Designing a minibinder against a ricin B lectin domain-containing protein

The target is a ricin B lectin domain-containing protein from Actinomycetes: MNRLTRVTIAAGATSAALSMLVGFAPTASAATGPRMINANGYCLGSQNGANKTNAIQWYCNKNPDQIWGLHSAGTDSRGTYYRVTNDNGQCLGISGISKASGAAATVWDCNGHNDQLWYWQNGSGAGWHKLINRNSGMCLGTSGSAVGAKAIQWSCNGNPDQEWGPLNG

The starting binder is: MKYKMTAKNPSLEQVKNLANILKDFFGIDLTPYIKDDMTDEEIQELAEEIVEKIDEGMAKEDLDKFSR

Computed backbone of the complex, before any changes:
């Protein structure tokens, strides 16, 4: 019953490419840094937009809007919590500081409110993790399985849209 | 716990995308096992295998990679 195609080899990352900077001089190498992939197979994208821009799940690519940092901001009885920053230095938070399931995950100037603080806790495997919003106690997920679906908070349920991990390269 | 895609059956498109991630980021090419006539059960089983292998690859990553 185990499938014959189990492969245990770790593989090196491929190079990244800087898409899109313009003209003669995309002098920059490809944007580097960790991406967050969910178990649907999509990467979290901030769209590098103005405040209130929805984060989305999208095809994993080398664009800077898919680069995220987790920066320790403190510890409480649930563990360490983090600011989750995009390449613009904005923070992932929840629209309106909502505690409701389905509320949109958006980027905003970092402000220290609890909706912009997240626990990074073990998920269903050694590499999969949950991002749990400190304000609501809910998990980061997506509003559906399609590419382009909005990132949202939702009651933690273990579904693939709520399982996140680092993707380098 | 074994990883499961329990909320709904994955589509063939989703499995193709997952297989490409596994190949491109972890160097494991399971795309030859994807056929246009797979049953829903076969698609589910392959998706679970791919997600498990991505999990294994990610588990070797250091949390410090998110620090910038």
């Amino acid at each position: 019953m185990n499938r014959l195609t189990r492969v245990t080899i770790a593989a090196g990352a491929t190079s990244a490419a800087l898409s899109m900077l313009v003209g003669f001089a995309p002098t920059a190498s490809a944007a580097t840094g960790p991406r967050m992939i969910n178990a649907n197979g999509y990467c979290l994208g901030s769209q590098n937009g103005a405040n209130k821009t929805n984060a989305i799940q999208w095809y994993c690519n080398k664009n800077p809007d898919q680069i995220w940092g987790l920066h320790s901001a403190g510890t409480d009885s649930r563990g360490t919590y983090y600011r989750v920053t995009n390449d613009n230095g904005q923070c992932l938070g929840i629209s309106g500081i909502s505690k409701a399931s389905g509320a949109a995950a958006t980027v905003w100037d970092c402000n220290g409110h609890n909706d912009q603080l997240w626990y990074w806790q073990n998920g269903s495997g050694a590499g999969w993790h949950k991002l749990i919003n400190r304000n609501s106690g809910m998990c980061l997920g997506t509003s559906g399985s399609a590419v382009g679906a909005k990132a949202i908070q939702w009651s933690c349920n273990g579904n693939p849209d709520q399982e996140w991990g680092p993707l380098n390269g | 716990m074994k990883y499961k895609m329990t909320a709904k059956n994955p589509s063939l498109e989703q499995v193709k995308n997952l297989a490409n991630i596994l190949k491109d980021f972890f160097g494991i090419d399971l795309t030859p096992y994807i056929k246009d006539d797979m049953t829903d059960e076969e698609i589910q089983e392959l998706a679970e295998e791919i997600v498990e292998k991505i999990d294994e690859g990610m588990a070797k990553e250091d949390l410090d990679k998110f620090s910038r």

Every structure and binding effect described here is a computational prediction, not a measurement.

The first trial makes two swaps in the binder, T6P+E13S, and is modelled as binding more weakly than the reference, the best design so far, on which each trial builds. Position 6 makes no steady contact either way. In helix 1, E13 hydrogen-bonds to target Y59, whereas the shorter serine does not, and the pose shifts. That loss is a plausible cause, though proline could also strain its loop.

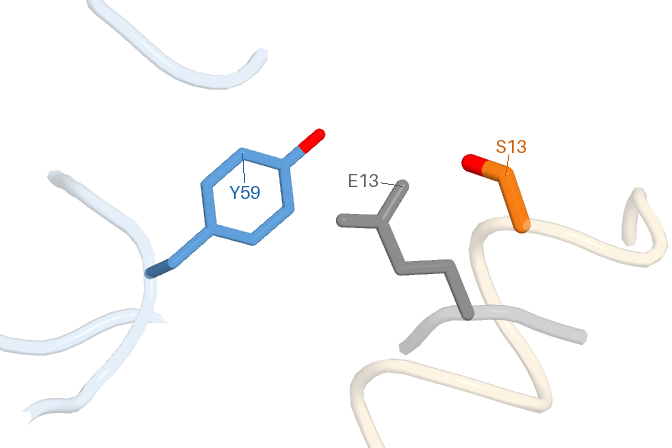
E13S beside target Y59, with the old side chain gray, the new one orange and the target blue. Here and below, any dashes link polar atoms that lie close in one sampled model; a bond that most other predictions lack is treated as absent in the text.

What N17R+F26L produces is weaker predicted binding. In helix 1, N17 hydrogen-bonds to the backbone of target G41; the longer arginine bonds instead to target Y42 and the N40 backbone. The pose shifts and binder E13 loses its hydrogen bond. Position 26 still touches target L167, so arginine is the likelier, though unproven, cause.

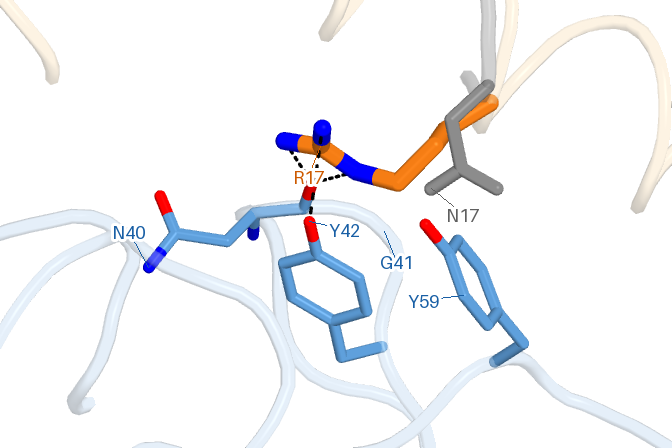
N17R among target N40, G41, Y42 and Y59.

N17L alone is predicted to be highly detrimental to binding. Leucine is about the size of asparagine, but its side chain cannot hydrogen-bond to target G41, and the binder can no longer be placed reliably. This suggests that position 17 needs a polar group as well as the appropriate size.

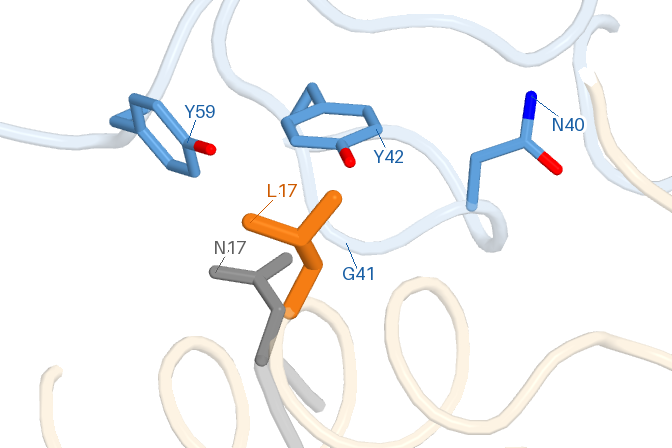
N17L laid onto the earlier pose, near target G41, Y42 and Y59.

After A7K+K53I, the binder is expected to lose affinity. Neither A7, in a loop, nor K53, in helix 2, steadily touches the target, yet the variant's placement becomes uncertain. The contacts do not explain this result.

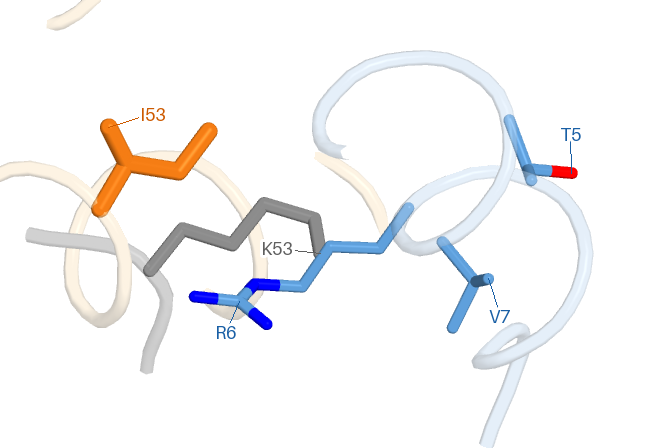
K53I with target T5, R6 and V7.

Carrying E13Q+L63V, the binder is impaired in predicted binding. Position 63, in helix 3, stays off the target. Glutamine keeps glutamate's shape but lacks its charge, and the bond to target Y59 disappears. As the pose shifts, binder E61 also loses its hydrogen bond to target N168. Both replacements of E13 hint that a carboxylate suits the tyrosine best, although neither is tested alone.

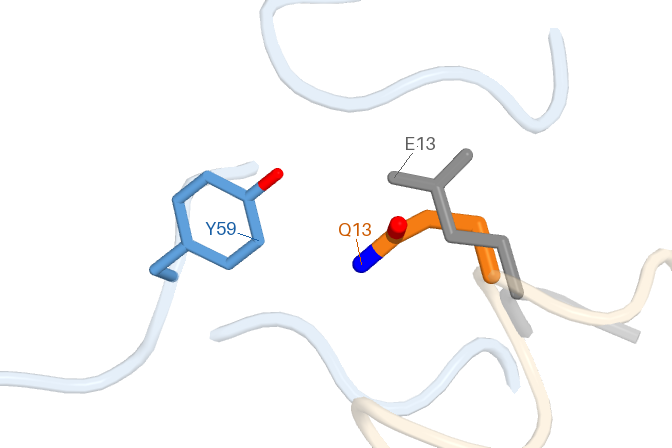
E13Q beside target Y59.

For S11T+M58I, the computed verdict is beneficial, and this variant becomes the reference. Loop position 11 has no lasting contact before or after. In helix 2, isoleucine lies against the same target residues as methionine: G127, W128, G165 and P166. A branched, less flexible side chain may give up less freedom on settling there, but this trial cannot separate the two swaps.

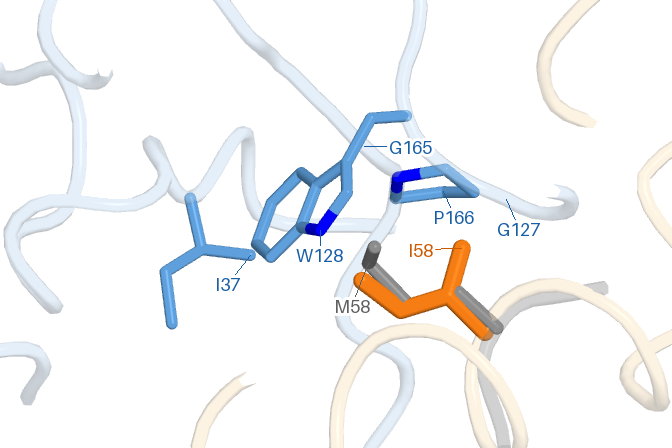
M58I among target I37, G127, W128, G165 and P166.

Modelled with the target, E61I+F66H appears to be a far weaker binder. Loop residue E61 hydrogen-bonds to target N168, while F66, in helix 3, covers a hydrophobic target patch of P34, M36, L70, W120 and P166. The variant has no dependable pose. Isoleucine cannot make that bond, and histidine is smaller and more polar than phenylalanine, so either swap could be responsible.

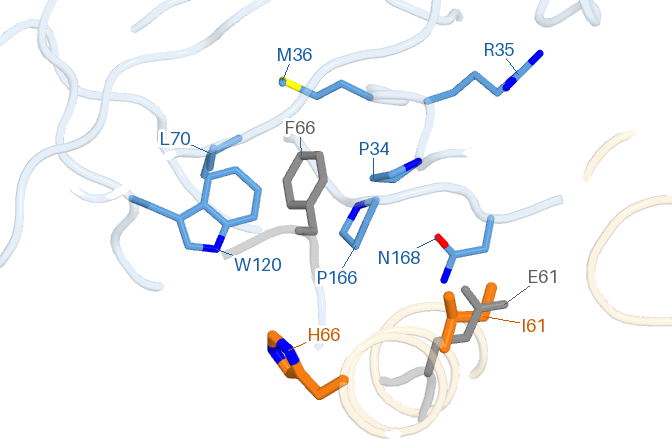
E61I+F66H laid onto the earlier pose, near target P34, M36, L70, W120 and N168.

M5F+E56K produces weaker binding in the prediction. Loop residue M5 rests on target W128, whereas phenylalanine lies against target A39, N40 and G41. Position 56 remains out of contact. Leaving the tryptophan may cost more than the new contacts return, though the charge reversal at 56 could also matter.

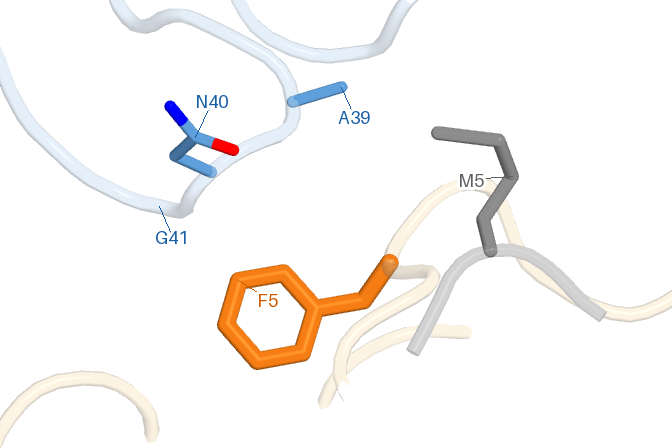
M5F near target A39, N40 and G41, with the old binder laid onto the new pose.

Q14R+I58F is expected to be very damaging to binding. Q14 only grazes target Y42 and S145, while I58 sits against the target's W128 and P166 patch. With no trustworthy pose for the variant, one can only infer that a rigid ring may be too bulky where isoleucine and methionine both fit; arginine may contribute too.

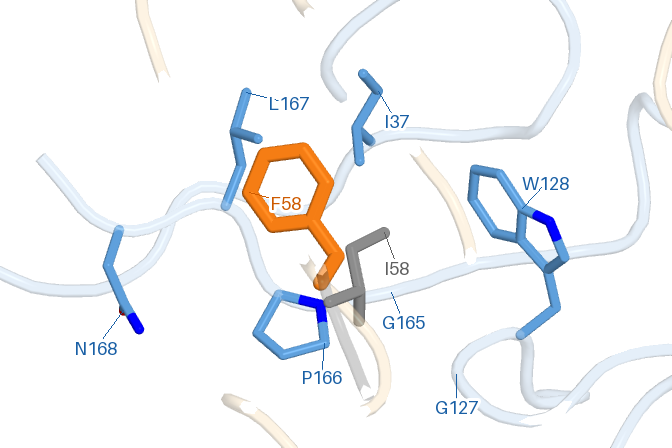
I58F laid onto the earlier pose, among target I37, G127, W128, G165 and P166.

After D55E, the binder shows a predicted gain in affinity, and the swap is carried forward. In helix 2, D55 hydrogen-bonds to the backbone of target A126, G127 and W128. Glutamate, one methylene longer, touches and bonds only to W128. The pose shifts, and binder loop residue K4 gains contacts with target A39 and E163 and a hydrogen bond to the G158 backbone. The benefit seems to come from reseating the binder, so a swap can shed local bonds and still help.

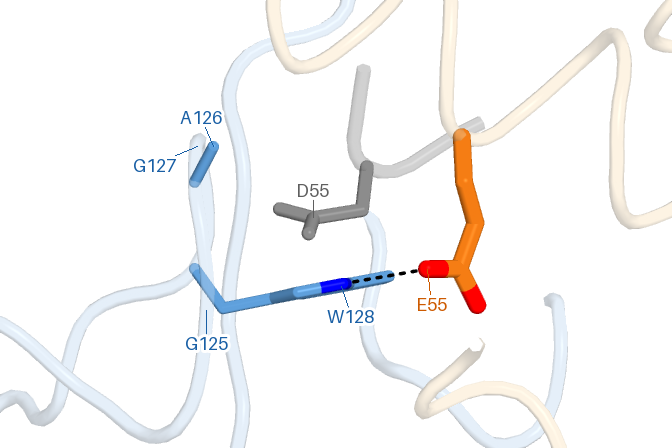
D55E beside target G125, A126, G127 and W128.

Carrying N17M+E55K, the binder is predicted to be severely impaired, and its placement is unreliable. Methionine lacks the amide that bonds to target G41, and lysine reverses the charge of the group bonded to target W128. The N17L result suggests that the first swap might be enough to cause this.

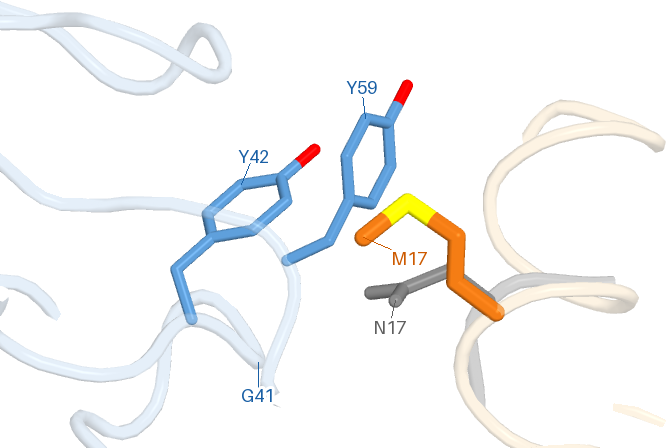
N17M laid onto the earlier pose, near target G41, Y42 and Y59.

For L63A+S67A, the computed effect on binding is inconsequential, and the reference stands. Neither helix 3 position has a steady target contact before or after, which probably explains why trimming both to alanine is tolerated.

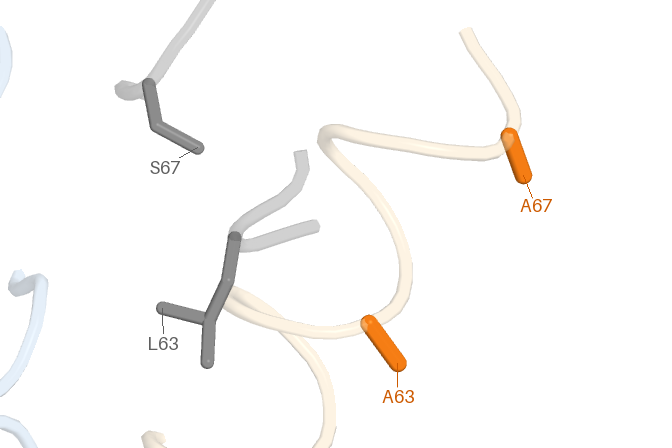
L63A+S67A, with the old binder laid onto the new pose and no target residue close enough to draw.

The F25Y variant is modelled as a much weaker binder. In the reference, F25 in helix 1 nestles among target R35, C60, N61, K62, L167 and G169. Tyrosine touches only L167 and N168, and in the shifted pose binder K4 leaves target A39, S124 and W128. The site apparently cannot accommodate the added hydroxyl, and new contacts along helix 1 do not compensate.

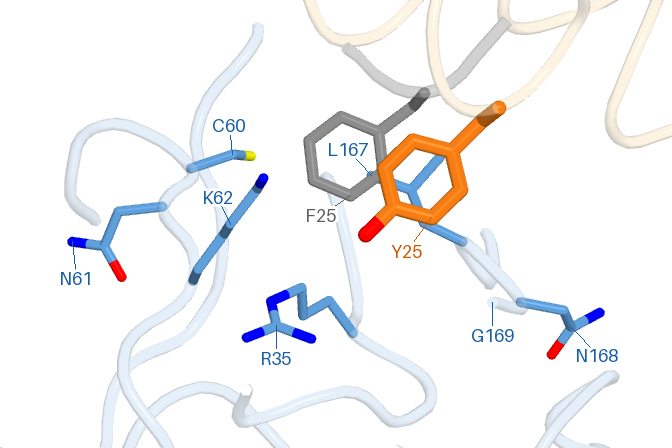
F25Y among target R35, C60, N61, K62, L167, N168 and G169.

What F25L+E61F yields is far weaker predicted binding. Leucine retains only target L167 of F25's partners. F61 adds target P34, P166 and L167 to the N168 contact of E61, but the pose shifts and binder K4 loses its bond to target G158. Extra hydrophobic contact in one place seemingly fails to repay losses elsewhere, though each swap's share is unknown.

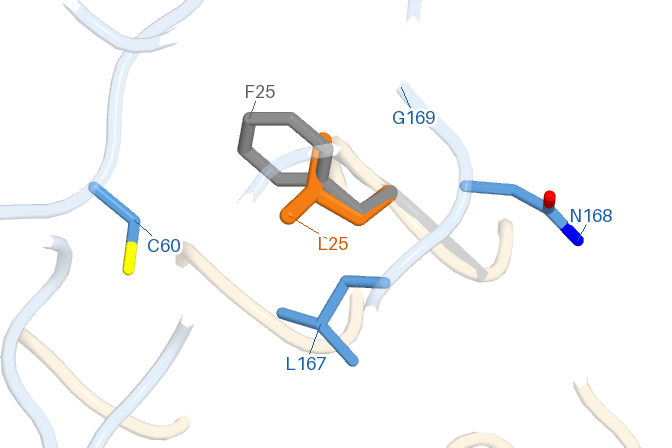
F25L near target C60, L167, N168 and G169, with the old binder laid onto the new pose.

E55P is predicted to be strongly detrimental to binding, and no convincing pose emerges. Proline removes the carboxylate that meets target W128. It also lacks a backbone NH and may distort helix 2, which carries binder I58 one turn further on.

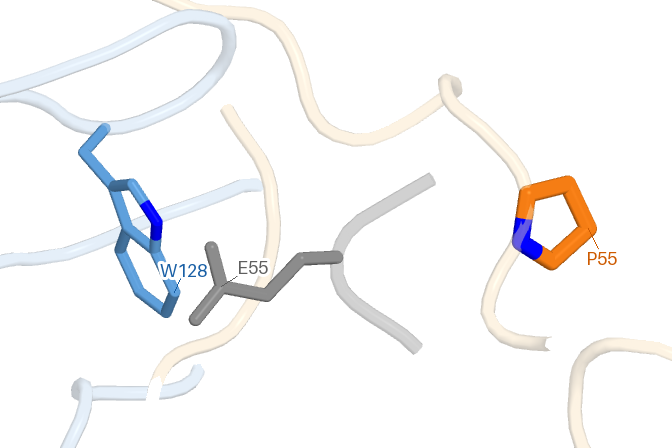
E55P laid onto the earlier pose, beside target W128.

After I58M, which restores the starting residue, the binder is expected to lose affinity. Methionine keeps target I37, G127, W128 and G165 but loses P166. This single swap isolates a preference for isoleucine, perhaps for its compact shape, and suggests that M58I drives the earlier gain from S11T+M58I.

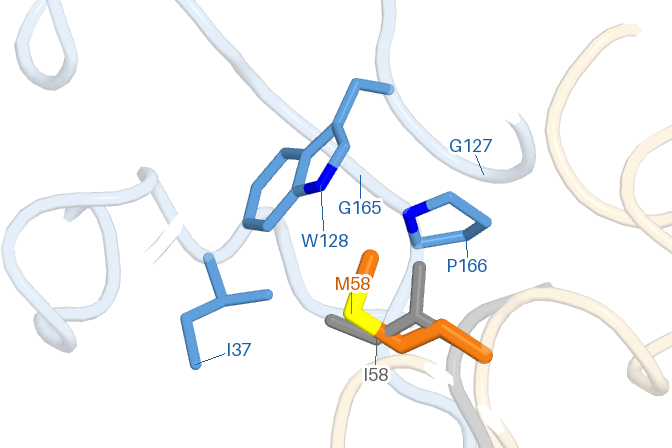
I58M among target I37, G127, W128, G165 and P166.

With D24L+L63M, the binder is impaired in modelled binding. In helix 1, D24 brushes target K62, and leucine only skims C60, N61 and K62. Unlike L63, M63 reaches target L70 and W120, but the pose shifts and binder I21 loses target L167. Either that movement or the removal of a negative charge near the lysine could outweigh the new packing.

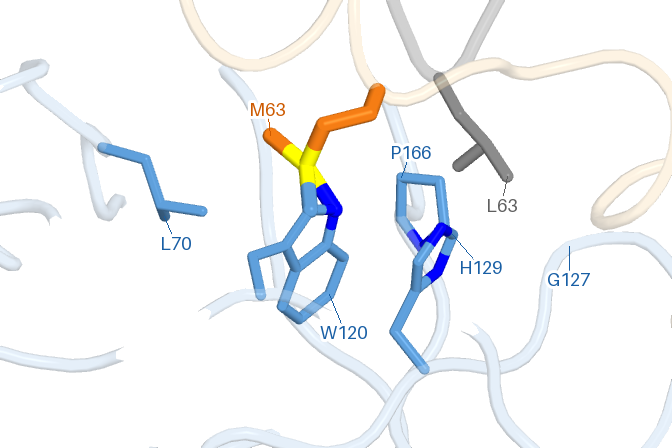
L63M near target L70, W120, G127, H129 and P166.

For F25L+L63F, the computed verdict is a large loss in binding, with no reliable placement. Leucine replaces the broadly contacting ring at 25, while phenylalanine adds bulk at 63, which has no steady contact in the reference. Both variants containing F25L fare very poorly, which points to that swap without isolating it.

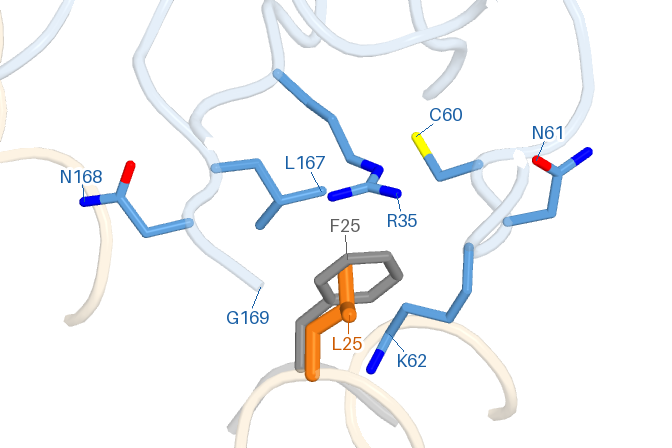
F25L laid onto the earlier pose, among target R35, C60, K62, L167 and G169.

The K4E+E55M variant is modelled as a far weaker binder, and its pose is uncertain. K4 lies against target A39, S124, W128 and E163 and bonds to the G158 backbone. Glutamate's side chain cannot donate that bond and may be repelled by target E163, while methionine at 55 removes the carboxylate beside target W128. Either loss could explain the result.

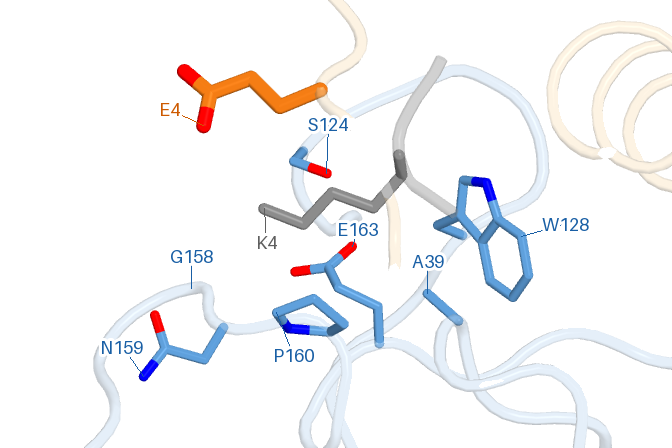
K4E among target A39, S124, W128, G158 and E163.

The best design overall carries S11T+D55E+M58I and is predicted to bind far better than the start: MKYKMTAKNPTLEQVKNLANILKDFFGIDLTPYIKDDMTDEEIQELAEEIVEKIEEGIAKEDLDKFSR

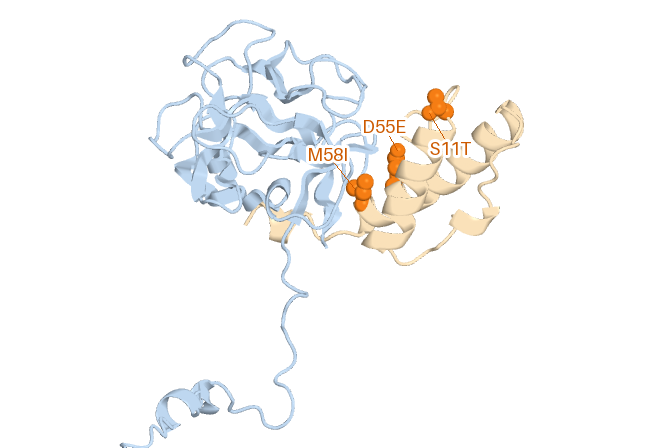
The final complex, with the target pale blue, the binder pale orange and the side chains that differ from the start as orange spheres.

Against this target, the predictions favor three closely fitted hydrophobic anchors on the binder. These are phenylalanine at 25 between target C60 and L167, isoleucine at 58 against target W128 and P166, and, on less direct evidence, phenylalanine at 66 over target M36, L70 and W120. Around them, they favor asparagine at 17 for the target G41 backbone and glutamate at 55 for target W128. Paired swaps also support keeping lysine at 4 near target G158 and E163, methionine at 5 on target W128, and glutamates at 13 and 61 beside target Y59 and N168, respectively.

They disfavor tyrosine at 25, leucine at 17 and proline at 55, and probably also leucine at 25, long side chains at 17, an aromatic ring at 58, and charge reversal at 4 or 55. Positions 63 and 67 tolerate alanine. Added contacts alone are a poor guide: the predicted gains come from conservative changes in length or branching that preserve a side chain's chemistry.